The target is a nucleotidyltransferase domain-containing protein from an Anaerolineae bacterium. The binder is a nanobody, and both chains are numbered sequentially, without an antibody numbering scheme.

Target sequence: MTDSVRDHLGIDDLIKDKREAIIQLAAQYGASNVRVFGSVARGDANESSDIDLLIDQDWSRLSGWGGMALVVALEELLGRKVDVATVEELKPHIQKQALKEAVRL

Starting nanobody: QVQLVESGGSLVQPGGSLRLSCAASGRTFIVLLFGWFRQAPGKEREFVAAITLSGGYTNYADSAKGRFTLSRDNTKNTVYLQMNSLKPDDTAVYYCAALVRYKVGGLPVLQIYWGQGTQVTVSS

A model of the two together, with the target as the first chain:
Amino acid sequence: MTDSVRDHLGIDDLIKDKREAIIQLAAQYGASNVRVFGSVARGDANESSDIDLLIDQDWSRLSGWGGMALVVALEELLGRKVDVATVEELKPHIQKQALKEAVRL
Amino acid sequence: QVQLVESGGSLVQPGGSLRLSCAASGRTFIVLLFGWFRQAPGKEREFVAAITLSGGYTNYADSAKGRFTLSRDNTKNTVYLQMNSLKPDDTAVYYCAALVRYKVGGLPVLQIYWGQGTQVTVSS
Repeated sequence: MTDSVRDHLGIDDLIKDKREAIIQLAAQYGASNVRVFGSVARGDANESSDIDLLIDQDWSRLSGWGGMALVVALEELLGRKVDVATVEELKPHIQKQALKEAVRL
Repeated sequence: QVQLVESGGSLVQPGGSLRLSCAASGRTFIVLLFGWFRQAPGKEREFVAAITLSGGYTNYADSAKGRFTLSRDNTKNTVYLQMNSLKPDDTAVYYCAALVRYKVGGLPVLQIYWGQGTQVTVSS
């Protein structure tokens, strides 16, 4: 199954050995408690899947620049689209599932 | 490594318009994100607006929305801030920022660079 179509991908496939780098990068922008959720956390991602991250932020430090810079830097590190959110930014009907499946890095 | 030079700051009347430019120069680099910040006398530097490499994602501070427009020219490594309907409260030194990728010994490095600022004054 891995020789022609790459699917059912998880954290070990898409994050690999970059956990520490992600945590350090997030901390530079005032973000902590980095967790993966969505298809990557469930192990059902594919080669085109986004990486969905949940974070906690120090509200007094975050700016429009900081949020954009963190996403851009994470995309450079991971080589694919990255979505970053706090729990409060998720739609209410998504929050329960995201928290249930979240995997702390 | 990379230098940012802002230009276009001037004295304008309330209601007027002004276009700021910020050009990035240096050896072999890509600007992943351009931003504008401003600092009025006695205040902390505050975010104004930012634009990604593709130009598809922009973010504006509430004070800028509807009045300011970002654009970028990737062939010149330049970002522009079109400021319309200017108010006295827009008086500040405007600073360009860039999140830049370049390579050192073949390895990618990400770094934030800042310009020295350009003065915008809005008064009658």

The site is mostly helical. It includes the target's M68, A69, V72, A73 and E76, a neighboring helix, and a loop running from S63 to W65. The starting nanobody covers it with its three CDR loops and framework residues F37 and F47. All structures and binding outcomes here are computed predictions, with no measurements behind them.

What happens with A97W/R101H, both in CDR3?

Result: Computed binding goes down sharply. In the starting design, the binder's A97 rests against target W65, and its R101 forms a salt bridge with target E76. The variant cannot be placed reliably, so its contacts are unknown. Tryptophan may crowd W65, and histidine is shorter than arginine and mostly uncharged, but their effects cannot be separated.

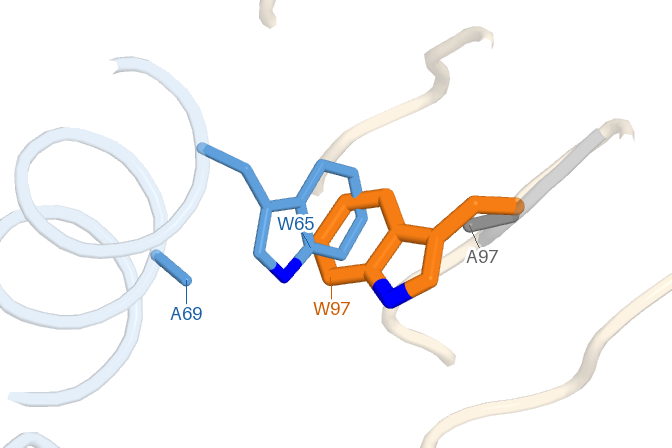
A97W near target W65 and A69, laid onto the earlier design's pose, with the old side chain gray, the new one orange and target residues blue. Each close-up shows one of several predicted models, with close polar atoms joined by dashes; the discussion ignores those that don't recur across predictions.

How does T52I/A97F fare?

Result: The variant is disfavored by the calculation. The binder's T52, in CDR2, only grazes target M68, while A97 lies against target W65. No dependable pose emerges. Both variants with an aromatic residue at 97 lose ground, suggesting limited room there, although each carries another substitution.

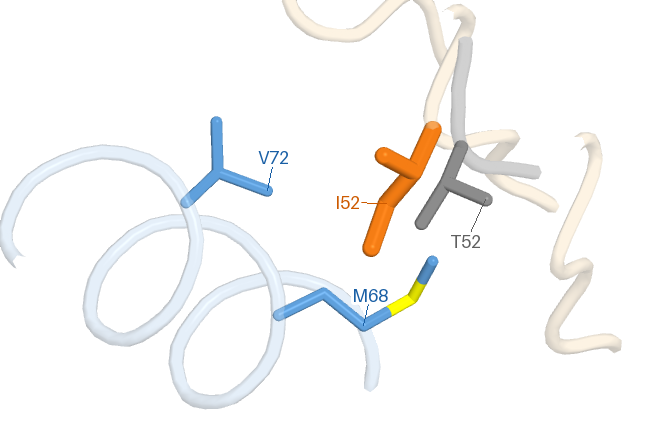
T52I with target M68 and V72.

What does L32I do in CDR1?

Result: It is predicted to be deleterious. The binder's L32 lies against target V72 and E76, and with isoleucine the binding arrangement becomes uncertain. The two side chains are equally large and similarly hydrophobic, so shape is the likely issue: isoleucine branches closer to the backbone.

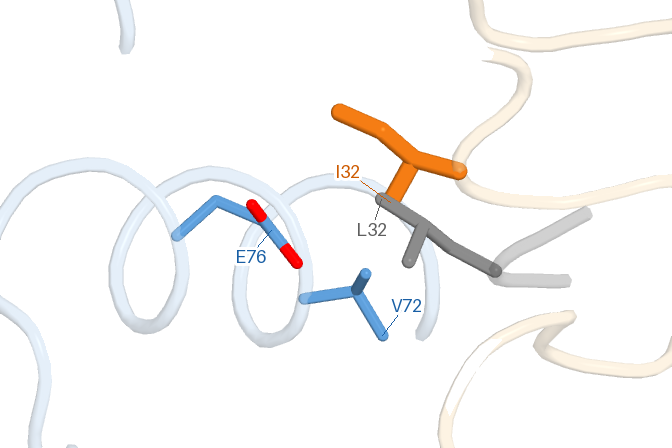
L32I with target V72 and E76.

What about L110F, in CDR3?

Result: Computed binding goes up, and this becomes the best design so far. The binder's leucine touches target A73 and E76. Phenylalanine keeps those contacts and reaches L25 on the neighboring helix, probably covering more hydrophobic surface with its ring. Elsewhere, binder R101 settles against E76, while binder L99 leaves V72.

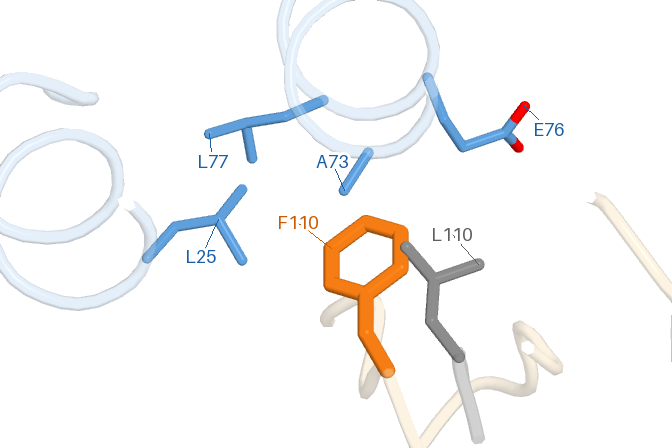
L110F with target L25, A73, E76 and L77.

How does the calculation treat I30K/Q111E?

Result: It favors the pair, and both substitutions are carried forward. The binder's I30, in CDR1, has no lasting contact, whereas K30 lies against target E76 and forms a salt bridge with it. Binder T52 also gains contact with target V72. CDR3 position 111 makes no consistent contact before or after, so the new charge pairing is the likelier cause, though it is not tested alone.

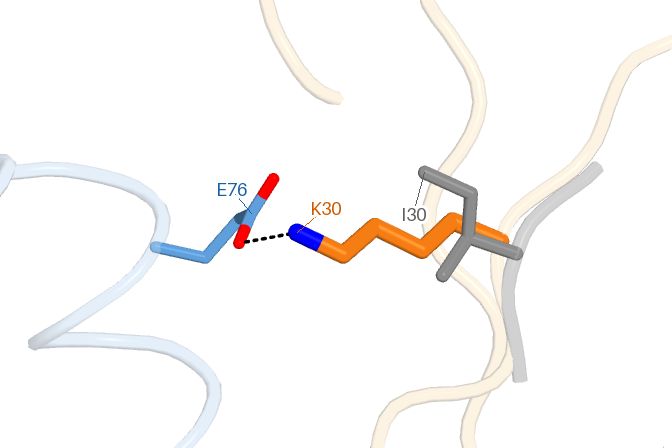
I30K with target E76.

What comes of Y57W/T58D, in CDR2?

Result: The pair is predicted to be neutral and is not kept. The binder's Y57 only brushes target M68, while W57 sits against M68 and V71. Position 58 stays at the margin of M68 with either side chain. Binder T52 loses its contact with V72, which may offset the added surface.

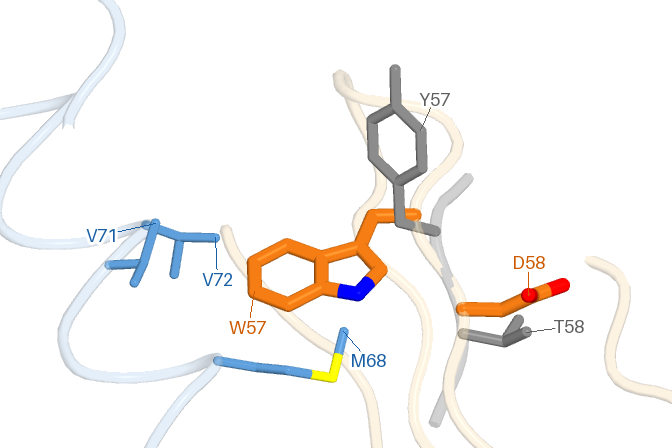
Y57W/T58D with target M68, V71 and V72.

What is the effect of L33W/F110T?

Result: The calculation strongly disfavors it. In the best design so far, the binder's L33, in CDR1, nestles among target W65, M68 and A69, and F110 covers L25, A73, E76 and L77. The variant has no reliable pose. Tryptophan may overfill the first space, and the small, polar threonine may leave the second exposed.

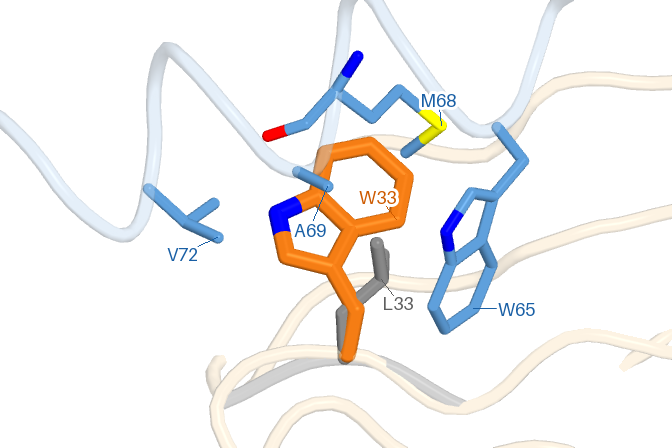
L33W laid onto the earlier design's pose, with target W65, M68, A69 and V72.

How does L33F/R101Y compare?

Result: Computed binding falls steeply. The binder's F33 keeps leucine's contacts with target W65, M68 and A69 and adds V72. Y101 still touches E76 but cannot form arginine's salt bridge. Binder L99 shifts from W65 to A73, and binder Y57 meets M68. The ring at 33 may displace L99, or the change at 101 may be costly, and the added contacts evidently do not compensate.

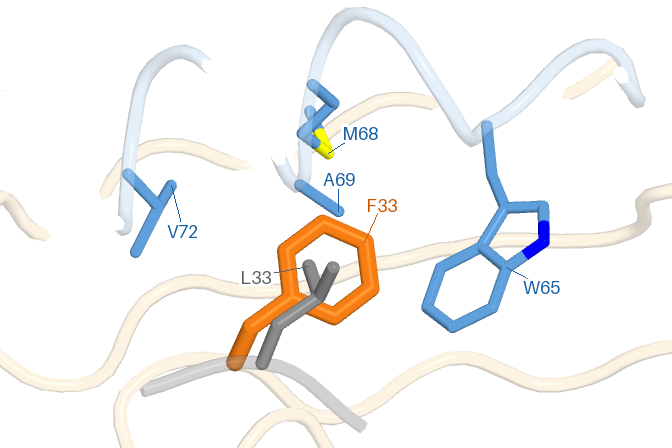
L33F with target W65, M68, A69 and V72.

What happens with F110Y/I112L, in CDR3?

Result: Computed binding is essentially unchanged, and the best design so far stands. The binder's Y110 retains target L25, A73 and E76 but loses L77, adding a hydrogen bond to E76 and a backbone hydrogen bond to Q28. L112 touches W65 as isoleucine does, and binder A50 also reaches W65. However, binder K30 loses its contact and salt bridge with E76, so the polar gains and losses may cancel.

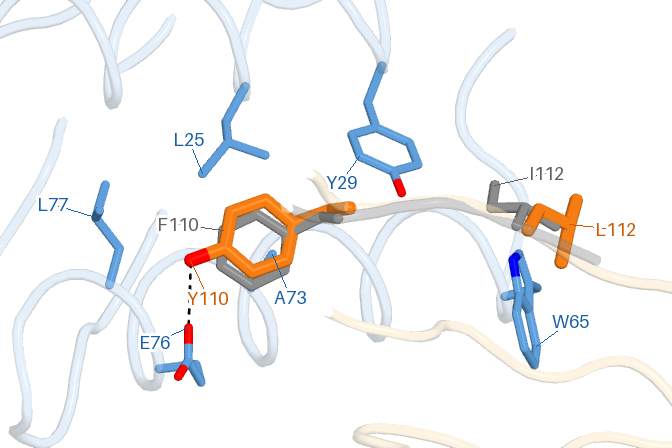
F110Y/I112L with target L25, Y29, W65, A73, E76 and L77.

What does P108N do?

Result: The calculation shows no clear preference, and proline stays. This CDR3 position only skims target L77 with either residue. It probably lies too near the edge of the interface for the added polarity to matter.

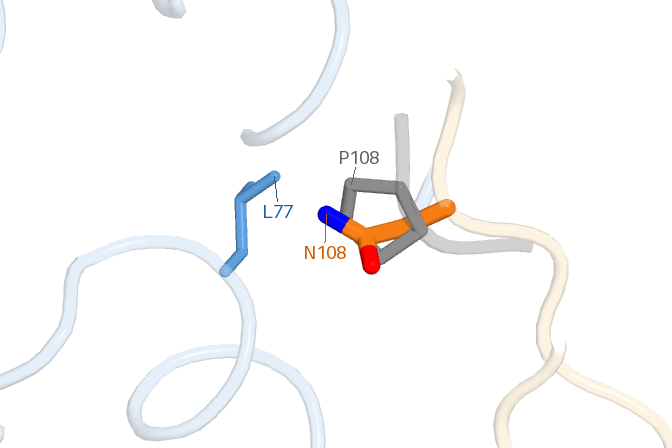
P108N with target L77.

And G35K, in CDR1?

Result: This substitution is predicted to be strongly deleterious. The binder's G35 makes only glancing contact with target W65, and the lysine variant finds no convincing pose. Glycine's lack of a side chain may be what leaves room for W65. A long, charged side chain would crowd this nonpolar spot.

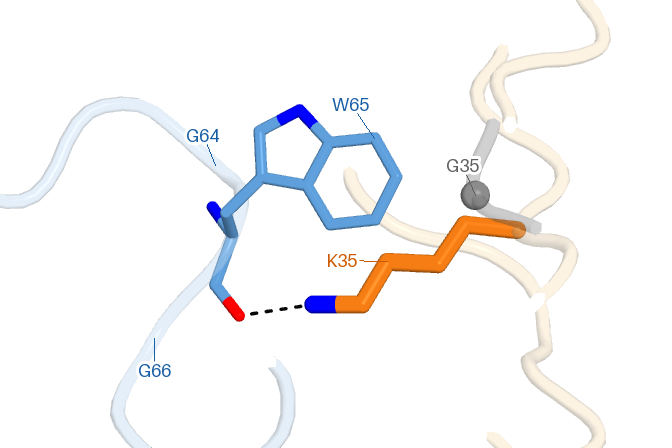
G35K with target G64, W65 and G66.

How does Y57T/F110L fare?

Result: Computed binding goes down. Binder position 57 remains on the fringe of target M68. Leucine at 110 holds only A73, giving up the ring's contacts with L25, E76 and L77, and binder K30 no longer lies closely against E76. This agrees with the earlier gain from L110F alone, although Y57T may contribute.

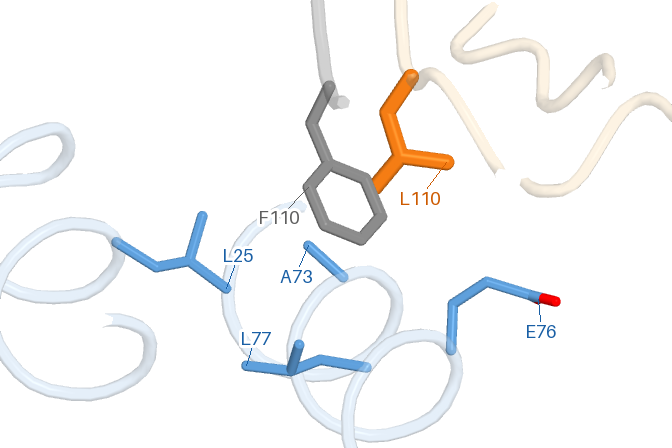
F110L with target L25, A73, E76 and L77.

What follows from L32S/F34Y, in CDR1?

Result: The pair is heavily disfavored by the calculation. The binder's S32 makes a hydrogen bond to target E76 but gives up leucine's packing against V72 and E76. Binder K30 loses both its packing and its salt bridge with E76, and R101 loses its packing there. Position 34 hardly meets W65 either way. Leucine may organize the contacts around E76, though an effect of F34Y on the fold cannot be excluded.

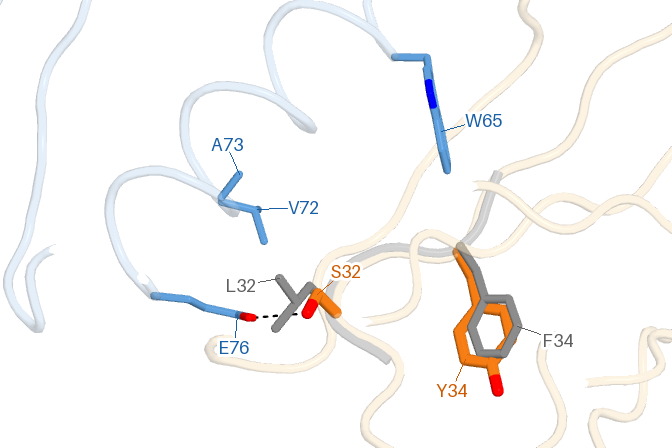
L32S/F34Y with target W65, V72, A73 and E76.

What about L107I/I112D, in CDR3?

Result: The pair is predicted to be beneficial and joins the best design so far. Binder position 107 stays clear of the target. At 112, hydrophobic contact with target W65 gives way to a hydrogen bond, plausibly between the aspartate and the indole NH, making this the likelier source of the gain. Nearby binder residues rearrange: L33 trades A69 for V72, F37 gains G64, A50 gains W65, and F47 leaves G64 and W65.

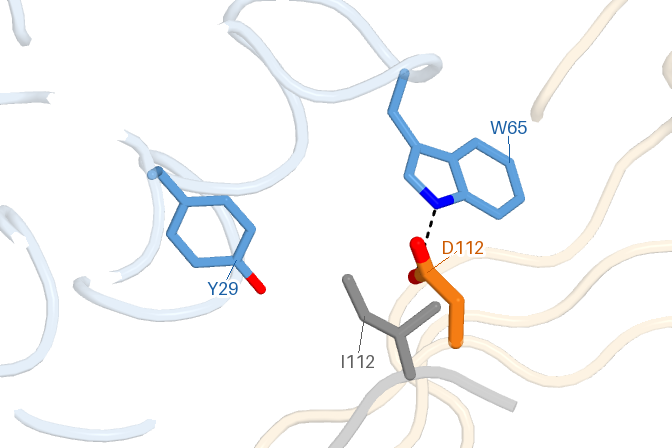
I112D with target Y29 and W65.

What is the effect of T52V/R101V?

Result: Computed binding rises, and both substitutions are kept. The binder's T52 only grazes target V72, while V52, with a methyl in place of the hydroxyl, fits against that nonpolar side chain. V101 still touches E76 but has no salt bridge. Binder F47 replaces Y57 against M68. The bridge from 101 is therefore dispensable in this design, perhaps because K30 also pairs with E76, but neither substitution can be credited alone.

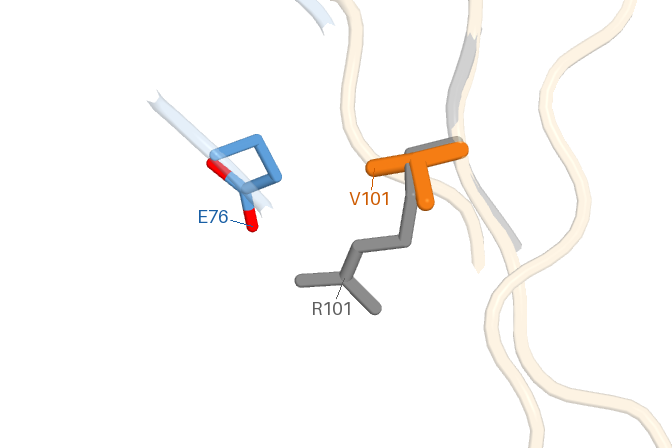
R101V with target E76.

How does L32I/D112N compare?

Result: The calculation disfavors it, and it is not kept. The binder's I32 still touches target V72 and E76, and N112 still hydrogen-bonds to W65. Binder L33 gains A69, A50 gains M68, and F47 moves from M68 to G64. These contacts do not explain the decline. L32I is also disfavored alone, and a neutral amide may accept the hydrogen bond less strongly than aspartate.

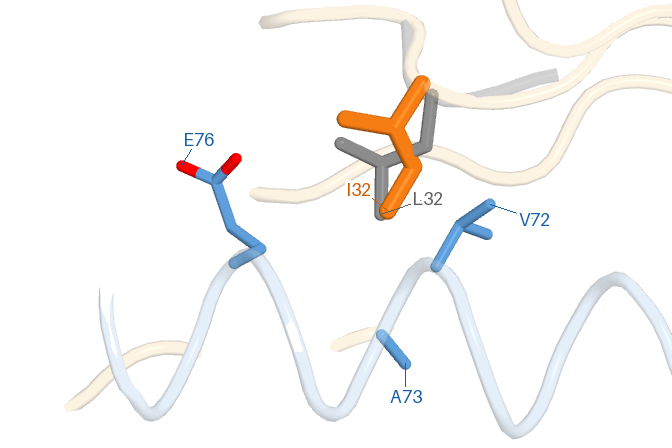
L32I with target V72, A73 and E76.

The best design overall carries I30K/T52V/R101V/L107I/L110F/Q111E/I112D. Its computed binding is far better than that of the starting nanobody, and its interface is predicted with confidence.

Final nanobody: QVQLVESGGSLVQPGGSLRLSCAASGRTFKVLLFGWFRQAPGKEREFVAAIVLSGGYTNYADSAKGRFTLSRDNTKNTVYLQMNSLKPDDTAVYYCAALVVYKVGGIPVFEDYWGQGTQVTVSS

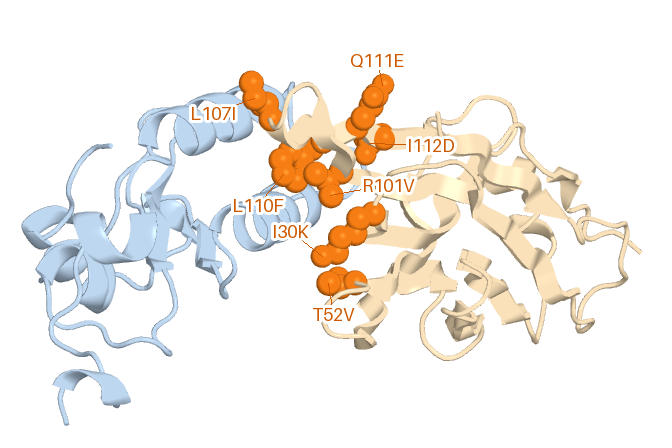
The whole final complex, with the target pale blue, the binder pale orange and the side chains that differ from the start as orange spheres.

For this target, the predictions favor a closely fitted hydrophobic surface with a few well-placed polar partners. Target W65 is surrounded by the binder's L33, F37, A50 and A97, with D112 supplying a hydrogen bond. Keeping glycine at 35 and alanine at 97 appears to leave it room. Along the target helix, binder F47 and N59 meet M68, L99 meets A69, and the aliphatic L32, L33 and V52 cover V72.

At target E76, the favored arrangement is a salt bridge from binder K30, supported by packing from L32 and V101. Binder position 110 suits an aromatic ring spanning target L25, A73 and E76, and in the final model it also makes a backbone hydrogen bond to Q28. Binder positions 57, 58 and 108 appear more tolerant.

The predictions argue against lysine at binder position 35 and against replacing L32, even with isoleucine. They also discourage aromatic residues at 33 or 97 and shrinking the side chain at 110, although the evidence at 33 and 97 comes entirely from paired substitutions.